# Nanobody design against a DUF465 domain-containing protein

The target is a DUF465 domain-containing protein from Candidatus Schekmanbacteria.

Target sequence: MEDIESLIKTLKSQNEEYRNLEKSHKEYEEQLRELDKIRYPSPEETIEINRIKKLKLQGKDRMESILNEFKRKLETSRA

Starting nanobody, numbered sequentially along the chain: QVQLVETGGGLVQAGGSLRLSCAASGSISSIKSMGWFRQAPGKEREFVATISLIDGYTYYADSVKGRFTISRDNGKNMVYLQMHSLKPEDTAIYYCAAGKLFLRVARRRADYWGQGTQVTVSS

The predicted pose of the binder on its target:
């Protein structure tokens, strides 16, 4: 039984989309940390915060979809 | 610190095209967006276009939408503004800008500014 870290390592070696999504996810986390320092965000800053949260969530959902597809491919190859 | 240098400005007839370039150098790992602002004589500096260096997302001022295209070099330190269908009202000094945050909301929140390049559109 392979662990999740080993699966992700293999997936990252084979899938550029996954690598790019992981990089963007980390960048969005940093962006939100910087924006979180704003005590009373303006309407424009609030829009940006919400945009980044949405992009982070969408990227994470896509990463999970890619990982699940990869797992299914491995399971069919065992048969 | 980050230095921004614009090139490509000049004189062009109405309806014409021009391409501006901005080179970033220095501590560029800290910048996550680049973009363009412009200032016409007697007017306030206004936002033109921006691109995220994280994911390539672009945003344009309504006045230039459909006519201007912002893009970036694969090397991540060059940003371009391709301008088509230029009008006399596009005449301005165009400034490259960069920052840690996406520039669409932060006319005053760009962390770095270039010296500007003059674009003049004759009728």
């Amino acid at each position: 039984m392979e662990d999740i870290e080993s699966l992700i390592k293999t997936l990252k070696s084979q899938n550029e989309e996954y690598r790019n999504l992981e990089k963007s996810h980390k960048e969005y986390e940093e962006q939100l940390r910087e924006l979180d320092k704003i005590r009373y965000p303006s309407p424009e800053e609030t829009i940006e915060i919400n945009r980044i949260k949405k992009l982070k969530l969408q990227g994470k959902d896509r990463m999970e979809s890619i990982l699940n597809e990869f797992k299914r491919k491995l399971e069919t190859s065992r048969a | 610190q980050v230095q921004l240098v614009e090139t490509g400005g000049g004189l062009v007839q109405a309806g014409g095209s021009l391409r501006l370039s901005c080179a970033a150098s220095g501590s560029i790992s800290s910048i996550k967006s680049m973009g363009w602002f412009r200032q016409a004589p007697g007017k306030e500096r206004e936002f033109v276009a921006t691109i995220s260096l994280i994911d390539g997302y672009t945003y344009y001022a309504d006045s230039v939408k459909g006519r201007f295209t912002i893009s970036r070099d694969n090397g991540k330190n060059m940003v371009y503004l391709q301008m088509h269908s230029l009008k006399p009202e596009d005449t301005a000094i165009y400034y490259c800008a960069a920052g840690k945050l996406f520039l669409r909301v932060a006319r005053r929140r760009a962390d770095y500014w270039g010296q500007g390049t003059q674009v003049t559109v004759s009728s």

All structures and binding effects described here are predicted by computation, and none has been measured in a laboratory.

## Round 1: arginine 107 to serine

Replacing the binder's arginine 107 with serine is predicted to be harmless. Neither side chain at this CDR3 position makes lasting contact with the target, which probably explains why the positive charge is dispensable. The starting design remains the reference, the best design so far, against which each replacement is judged.

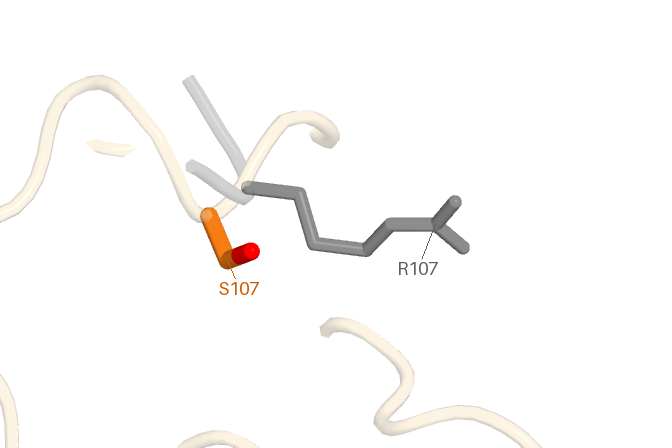
Arginine 107 to serine, with the old binder laid onto the new pose, the old side chain gray and the new one orange; target residues, blue in close-ups, are too distant to be drawn. Only one of the repeated predictions is pictured each time, with dashes for its possible hydrogen bonds; the text goes by what most predictions agree on, which may be fewer bonds.

## Round 2: isoleucine 54 to glycine

Changing isoleucine 54 to glycine in CDR2 is predicted to be harmful. Ile54 rests against the target's Glu27, Tyr28 and Gln31, and with glycine the binder cannot be placed reliably. Removing the side chain likely sacrifices a hydrophobic anchor and may also loosen the loop. Ile54 stays.

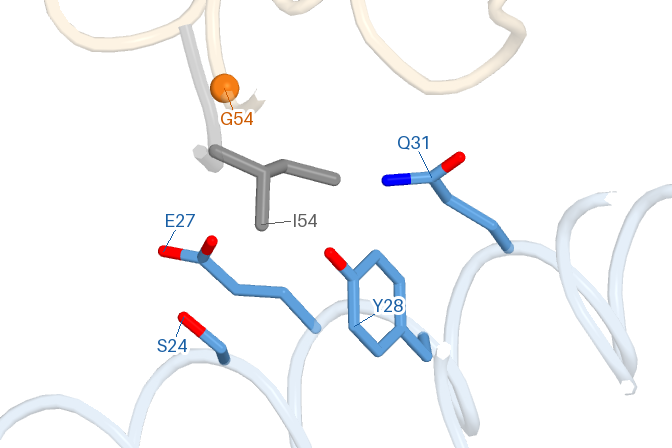
Isoleucine 54 to glycine, beside the target's Ser24, Glu27, Tyr28 and Gln31.

## Round 3: valine 105 to glutamate

In CDR3, valine 105 to glutamate is predicted to be harmless. The valine touches the target's Glu48, whereas the glutamate brings its negative charge near the target's Glu44. That pairing would normally be unfavorable, and the contacts do not explain why it is tolerated. The reference keeps Val105.

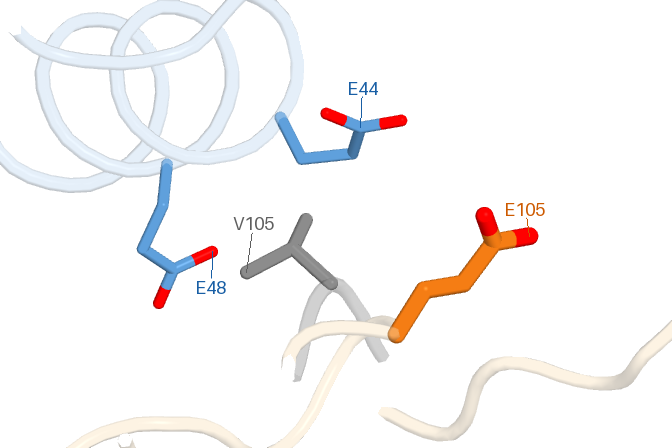
Valine 105 to glutamate, with the target's Glu44 and Glu48.

## Round 4: aspartate 55 to glycine

A harmful effect is predicted for aspartate 55 to glycine. In CDR2, Asp55 lies against the target's Tyr28 and forms a hydrogen bond with it. Glycine has no carboxylate to accept that bond, a plausible reason why the variant finds no dependable binding position. Asp55 is retained.

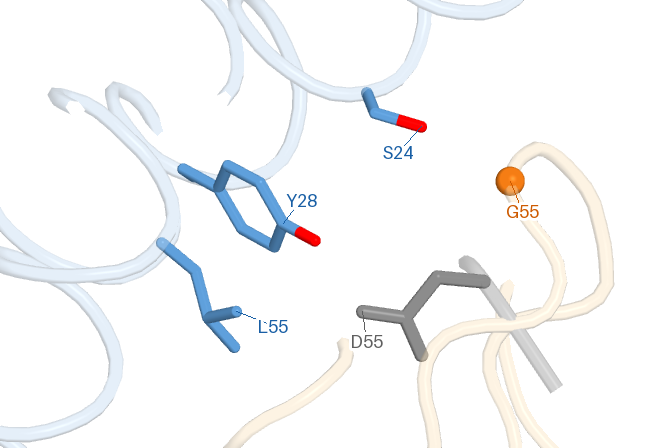
Aspartate 55 to glycine, near the target's Ser24, Tyr28 and Leu55.

## Round 5: leucine 101 to alanine

Shortening leucine 101 to alanine is predicted to be harmful. This CDR3 leucine meets the target's Glu34 and Leu35, and with alanine the binder's placement becomes uncertain. A methyl group is probably too small to cover the target's hydrophobic Leu35. The reference is unchanged.

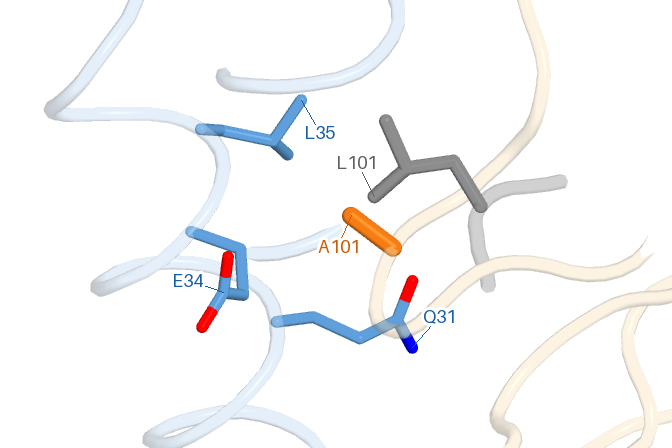
Leucine 101 to alanine, with the target's Gln31, Glu34 and Leu35.

## Round 6: tyrosine 57 to aspartate

The replacement of tyrosine 57 with aspartate in CDR2 is predicted to be harmful. Tyr57 lies along the target's Arg51. Although aspartate could in principle pair with that positive charge, no convincing complex emerges. The arginine may be better served by a broad aromatic ring than by a short acid, and Tyr57 stays.

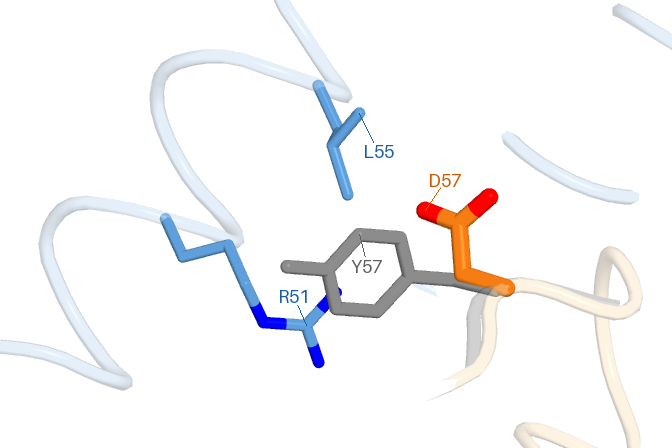
Tyrosine 57 to aspartate, with the variant laid onto the earlier design's pose beside the target's Arg51 and Leu55.

## Round 7: tyrosine 57 to proline

Tyrosine 57 to proline is predicted to be harmful. The ring that meets the target's Arg51 is removed, and the binder again has no reliable orientation. Proline may distort the backbone, but the loss it shares with aspartate is the aromatic side chain, which suggests that this contact matters. The reference keeps its tyrosine.

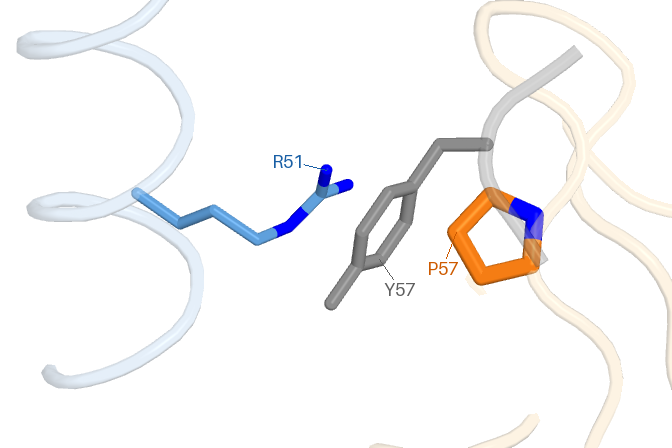
Tyrosine 57 to proline, next to the target's Arg51.

## Round 8: phenylalanine 102 to proline and aspartate 111 to alanine

Together, phenylalanine 102 to proline and aspartate 111 to alanine are predicted to be helpful. Phe102 touches the target's Glu48, while Pro102 sits against the hydrophobic Ile52. Position 111, also in CDR3, has no persistent target contact in either form. Nearby, the binder's Lys100 gains contact with the target's Glu34, and its Leu101 with the target's Gln31.

Proline may hold the loop in a better-fitting shape, though this round cannot divide the credit between the replacements. Both enter the new reference.

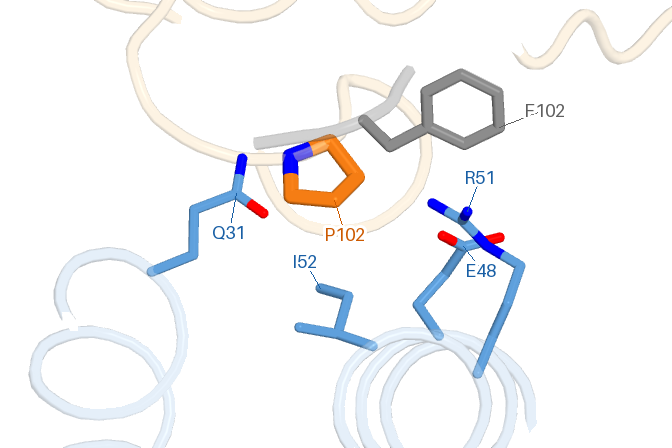
Phenylalanine 102 to proline, with the target's Gln31, Glu48, Arg51 and Ile52.

## Round 9: proline 102 to leucine and arginine 109 to asparagine

Combining proline 102 to leucine with arginine 109 to asparagine is predicted to be harmful. In the reference, Pro102 touches the target's Ile52 and Arg109 has no regular partner on the target. The variant cannot be positioned with confidence. Losing proline's constraint on CDR3 is a possible cause, but the asparagine could also contribute. Neither replacement is kept.

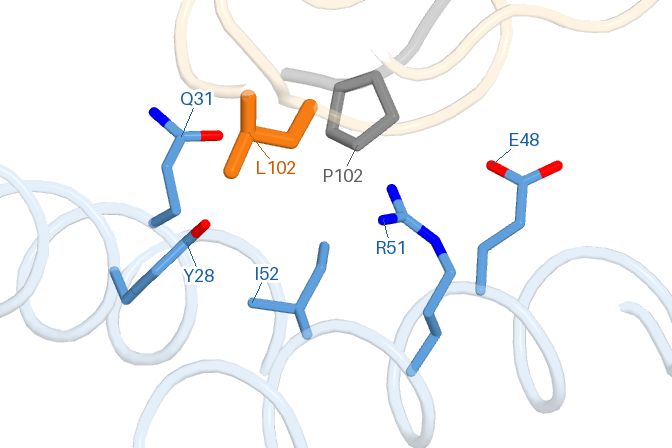
Proline 102 to leucine, among the target's Tyr28, Gln31, Glu48, Arg51 and Ile52.

## Round 10: valine 105 to leucine

Enlarging valine 105 to leucine is predicted to be harmful. In the current reference, Val105 touches the target's Leu35, Glu45 and Glu48, while leucine meets Glu44 and Glu45 instead. New contacts between the binder's Asp55 and the target's Tyr28, and the binder's Pro102 and the target's Glu48, evidently do not compensate.

The shifted packing may be the cost, though size alone is a poor explanation, since glutamate is tolerated in the starting design. Val105 stays.

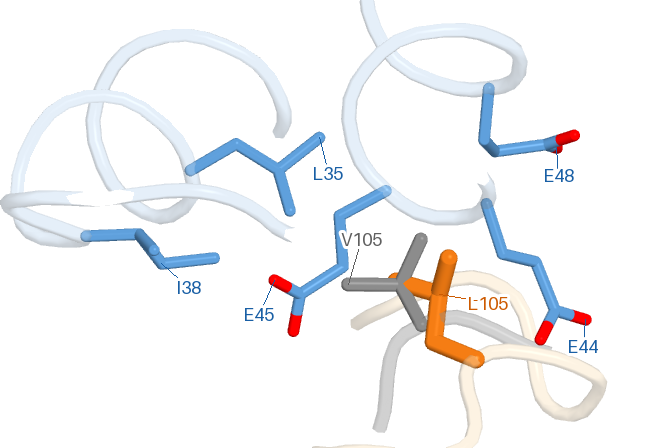
Valine 105 to leucine, with the target's Leu35, Ile38, Glu44, Glu45 and Glu48.

## Round 11: lysine 32 to tyrosine

In CDR1, lysine 32 to tyrosine is predicted to be helpful. Lys32 touches the target's Glu27 and forms a salt bridge with it. Tyrosine gives up that charge pairing but spreads across Glu27, Glu30 and Gln31 and hydrogen-bonds to Glu30. A broad ring with a polar tip seems to suit this stretch of helix.

The binder's Lys100 also gains a salt bridge to the target's Glu30 while leaving Glu34. The binder's Arg104 reaches the target's Glu48, and its Val105 loses touch with the target's Leu35. The Tyr32 design becomes the reference.

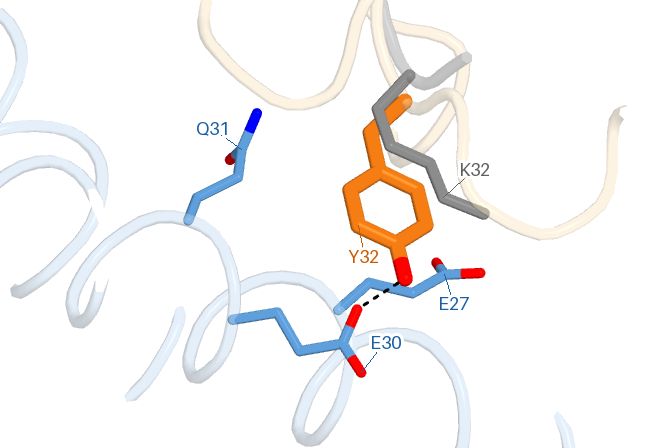
Lysine 32 to tyrosine, beside the target's Glu27, Glu30 and Gln31.

## Round 12: arginine 109 to leucine

The change from arginine 109 to leucine is predicted to be harmless. Arg109 now touches the target's Ile38, and leucine does not maintain that contact. The binder's Lys100 loses its salt bridge to the target's Glu30, while its Pro102 gains contact with the target's Glu48. These changes may be minor or may offset each other. Arg109 remains in the reference.

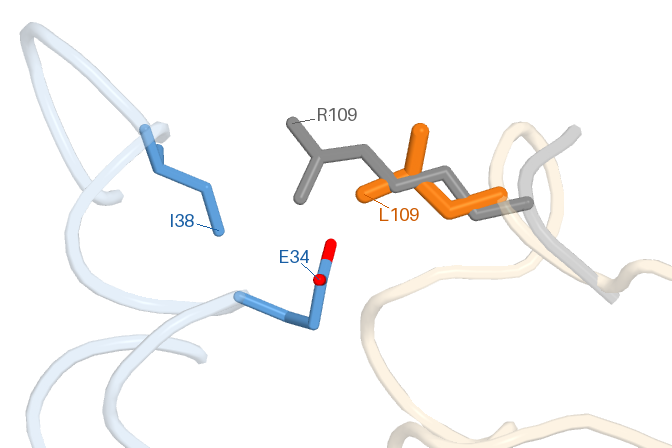
Arginine 109 to leucine, near the target's Glu34 and Ile38.

## Round 13: leucine 101 to isoleucine

A helpful effect is predicted for leucine 101 to isoleucine. Leucine touches the target's Gln31, Glu34 and Leu35, and isoleucine keeps only Glu34 and Leu35. Its binder neighbors gain contacts, Lys100 with the target's Glu34 and Pro102 with the target's Glu48, although the binder's Asp55 loses a salt bridge to the target's Arg51.

Unlike alanine, isoleucine preserves the hydrophobic bulk, and its branch close to the backbone may seat the loop better. Ile101 is carried into the new reference.

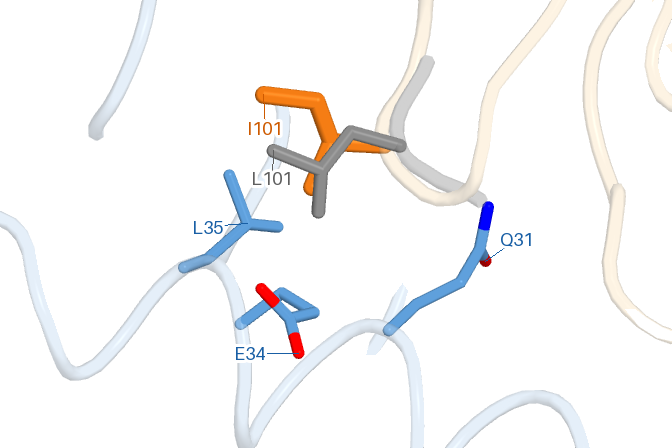
Leucine 101 to isoleucine, with the target's Gln31, Glu34 and Leu35.

## Round 14: arginine 104 to aspartate and valine 105 to lysine

As a pair, arginine 104 to aspartate and valine 105 to lysine are predicted to be harmful. Arg104 lies against the target's Glu48 and forms a salt bridge with it, whereas aspartate puts a negative charge near the target's Glu45. Val105 touches the target's Glu44, Glu45 and Glu48, but lysine engages none of them consistently, despite its opposite charge.

The binder's Asp55 regains its salt bridge to the target's Arg51, and its Pro102 meets the target's Leu35. The weaker hold on the acidic patch probably outweighs these gains, with either or both replacements responsible. Both are dropped.

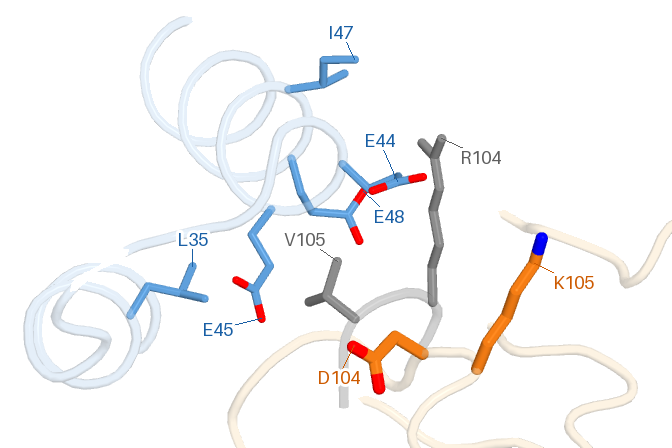
Arginine 104 to aspartate and valine 105 to lysine, with the target's Leu35, Glu44, Glu45, Ile47 and Glu48.

## Round 15: serine 52 to asparagine

Serine 52 to asparagine, in CDR2, is predicted to be very harmful. Ser52 has no sustained target contact, and asparagine only grazes the target's Gln31 and Arg51. The binder's Arg104 stops resting against the target's Glu48, while its Asp55 gains a salt bridge to the target's Arg51 and its Pro102 touches the target's Leu35.

These shifts hardly explain so large an effect. The bigger side chain may crowd the interface or disturb the loop. Ser52 stays.

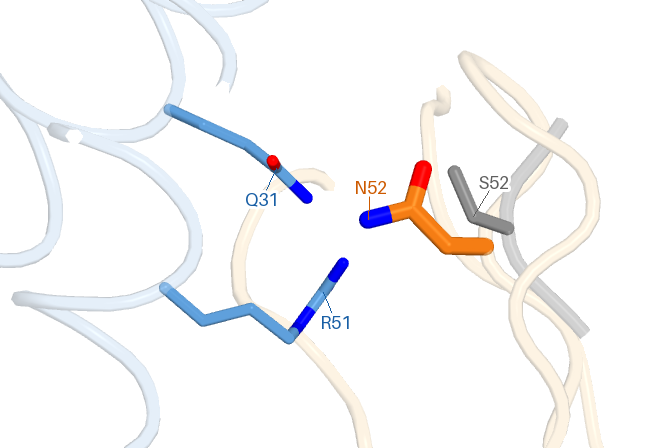
Serine 52 to asparagine, near the target's Gln31 and Arg51.

## Round 16: isoleucine 54 to valine

Trimming isoleucine 54 to valine is predicted to be harmful. Ile54 now spans the target's Ser24, Glu27, Tyr28 and Gln31. Valine, one carbon smaller, no longer reaches Gln31, and renewed contact between the binder's Arg109 and the target's Ile38 does not make up for it. Taken with the glycine result, this suggests that the site needs isoleucine's full reach. The reference is unchanged.

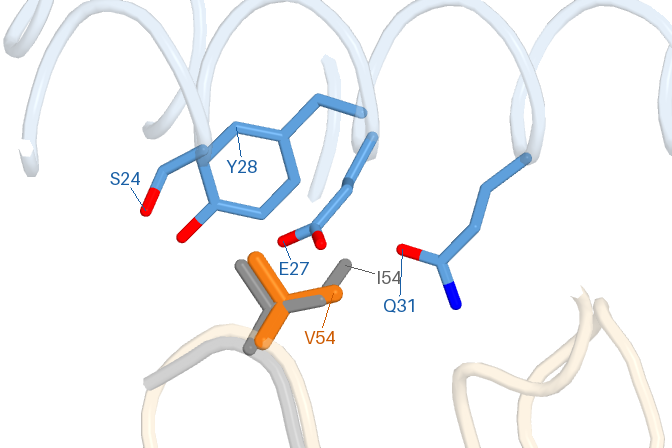
Isoleucine 54 to valine, beside the target's Ser24, Glu27, Tyr28 and Gln31.

## Round 17: tyrosine 32 to asparagine

Exchanging tyrosine 32 for asparagine is predicted to be very harmful. Tyr32 covers the target's Glu27, Glu30 and Gln31 and hydrogen-bonds to Glu30, while asparagine touches Gln31 alone. Polarity is apparently not enough without length: both lysine and tyrosine reach Glu27, but the short amide does not. Tyr32 is retained.

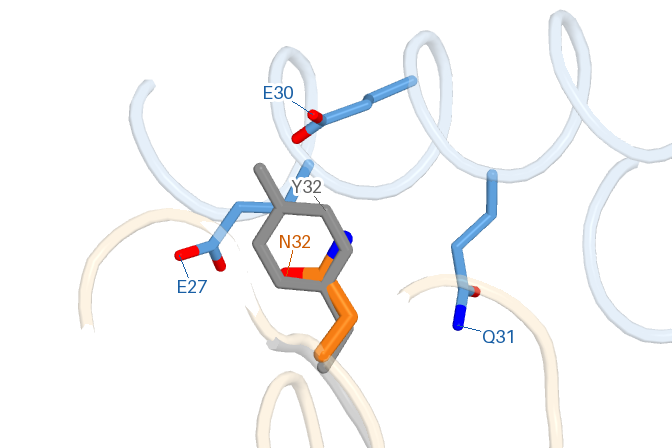
Tyrosine 32 to asparagine, with the target's Glu27, Glu30 and Gln31.

## Round 18: proline 102 to phenylalanine

Returning proline 102 to phenylalanine is predicted to be harmful. Pro102 sits against the target's Glu48 and Ile52, whereas phenylalanine finds no stable contact. The binder's Arg104 also loses both its packing and its salt bridge with the target's Glu48. In exchange, the binder's Asp55 pairs with the target's Arg51 and its Ile101 touches the target's Gln31.

Because Ala111 is left in place, this round isolates a benefit of the proline, plausibly through shaping CDR3. Pro102 stays.

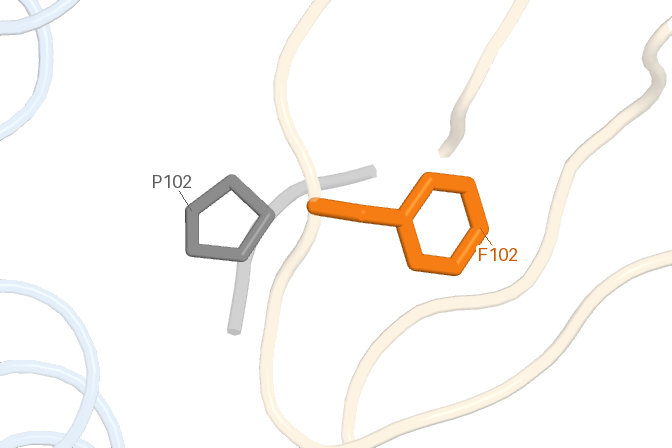
Proline 102 to phenylalanine, with the old binder laid onto the new pose and no target residue near enough to be drawn.

## Round 19: isoleucine 54 to valine and arginine 107 to serine

Made together, isoleucine 54 to valine and arginine 107 to serine are predicted to be harmful. Valine again falls short of the target's Gln31, and position 107 stays clear of the target. The binder's Tyr32 loses its hydrogen bond to the target's Glu30, while its Asp55 gains a salt bridge to the target's Arg51.

Valine is the likelier cause, since it is harmful alone and the serine is harmless in the starting design. Neither replacement is adopted.

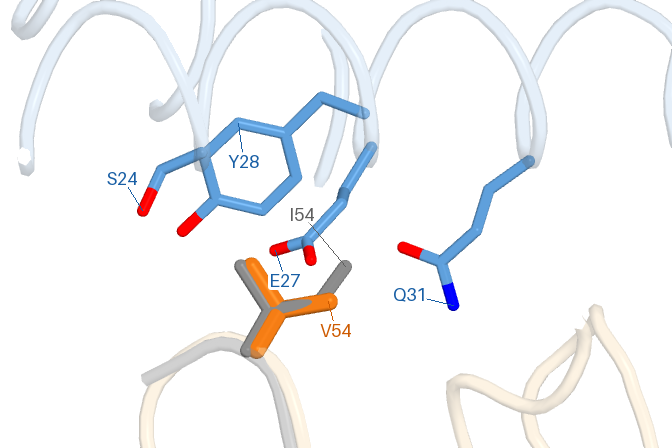
Isoleucine 54 to valine, with the target's Ser24, Glu27, Tyr28 and Gln31.

## The final design

The best design is the reference from round 13, carrying lysine 32 to tyrosine, leucine 101 to isoleucine, phenylalanine 102 to proline and aspartate 111 to alanine. It is predicted to be far better than the starting nanobody, although its modelled interface is only moderately certain.

Final sequence: QVQLVETGGGLVQAGGSLRLSCAASGSISSIYSMGWFRQAPGKEREFVATISLIDGYTYYADSVKGRFTISRDNGKNMVYLQMHSLKPEDTAIYYCAAGKIPLRVARRRAAYWGQGTQVTVSS

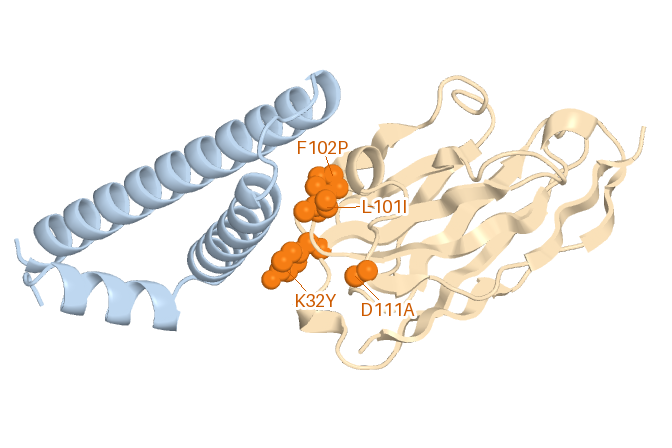
The whole final complex, with the target pale blue, the binder pale orange and the side chains that differ from the start as orange spheres.

## What this target wants from a binder

On this helical, glutamate-rich surface, the predictions favor close packing supported by well-placed polar groups. In CDR1, they favor a long aromatic side chain with a hydrogen-bonding tip, Tyr32, over the target's Glu27, Glu30 and Gln31. In CDR2, they favor a full-sized Ile54 reaching from the target's Ser24 to Gln31, Asp55 hydrogen-bonded to the target's Tyr28, the ring of Tyr57 against the target's Arg51, and a small Ser52.

In CDR3, they favor the branched, hydrophobic Ile101 on the target's Glu34 and Leu35, a rigid Pro102 on the target's Glu48 and Ile52, and Val105 over leucine at the target's acidic Glu44, Glu45 and Glu48. The binder's Lys100 forms a salt bridge to the target's Glu30 and a backbone hydrogen bond to Gln31, and its Arg104 pairs with the target's Glu48, though neither is tested alone. Binder positions 107 and 109 appear more forgiving.

The predictions argue against shrinking binder residues 32, 54, 55, 57 or 101, putting asparagine at 52, giving up Pro102, or combining aspartate at 104 with lysine at 105. They also caution against chasing salt bridges alone: Tyr32 improves on a lysine that has one, and the bridge from the binder's Asp55 to the target's Arg51 returns in several poorer designs.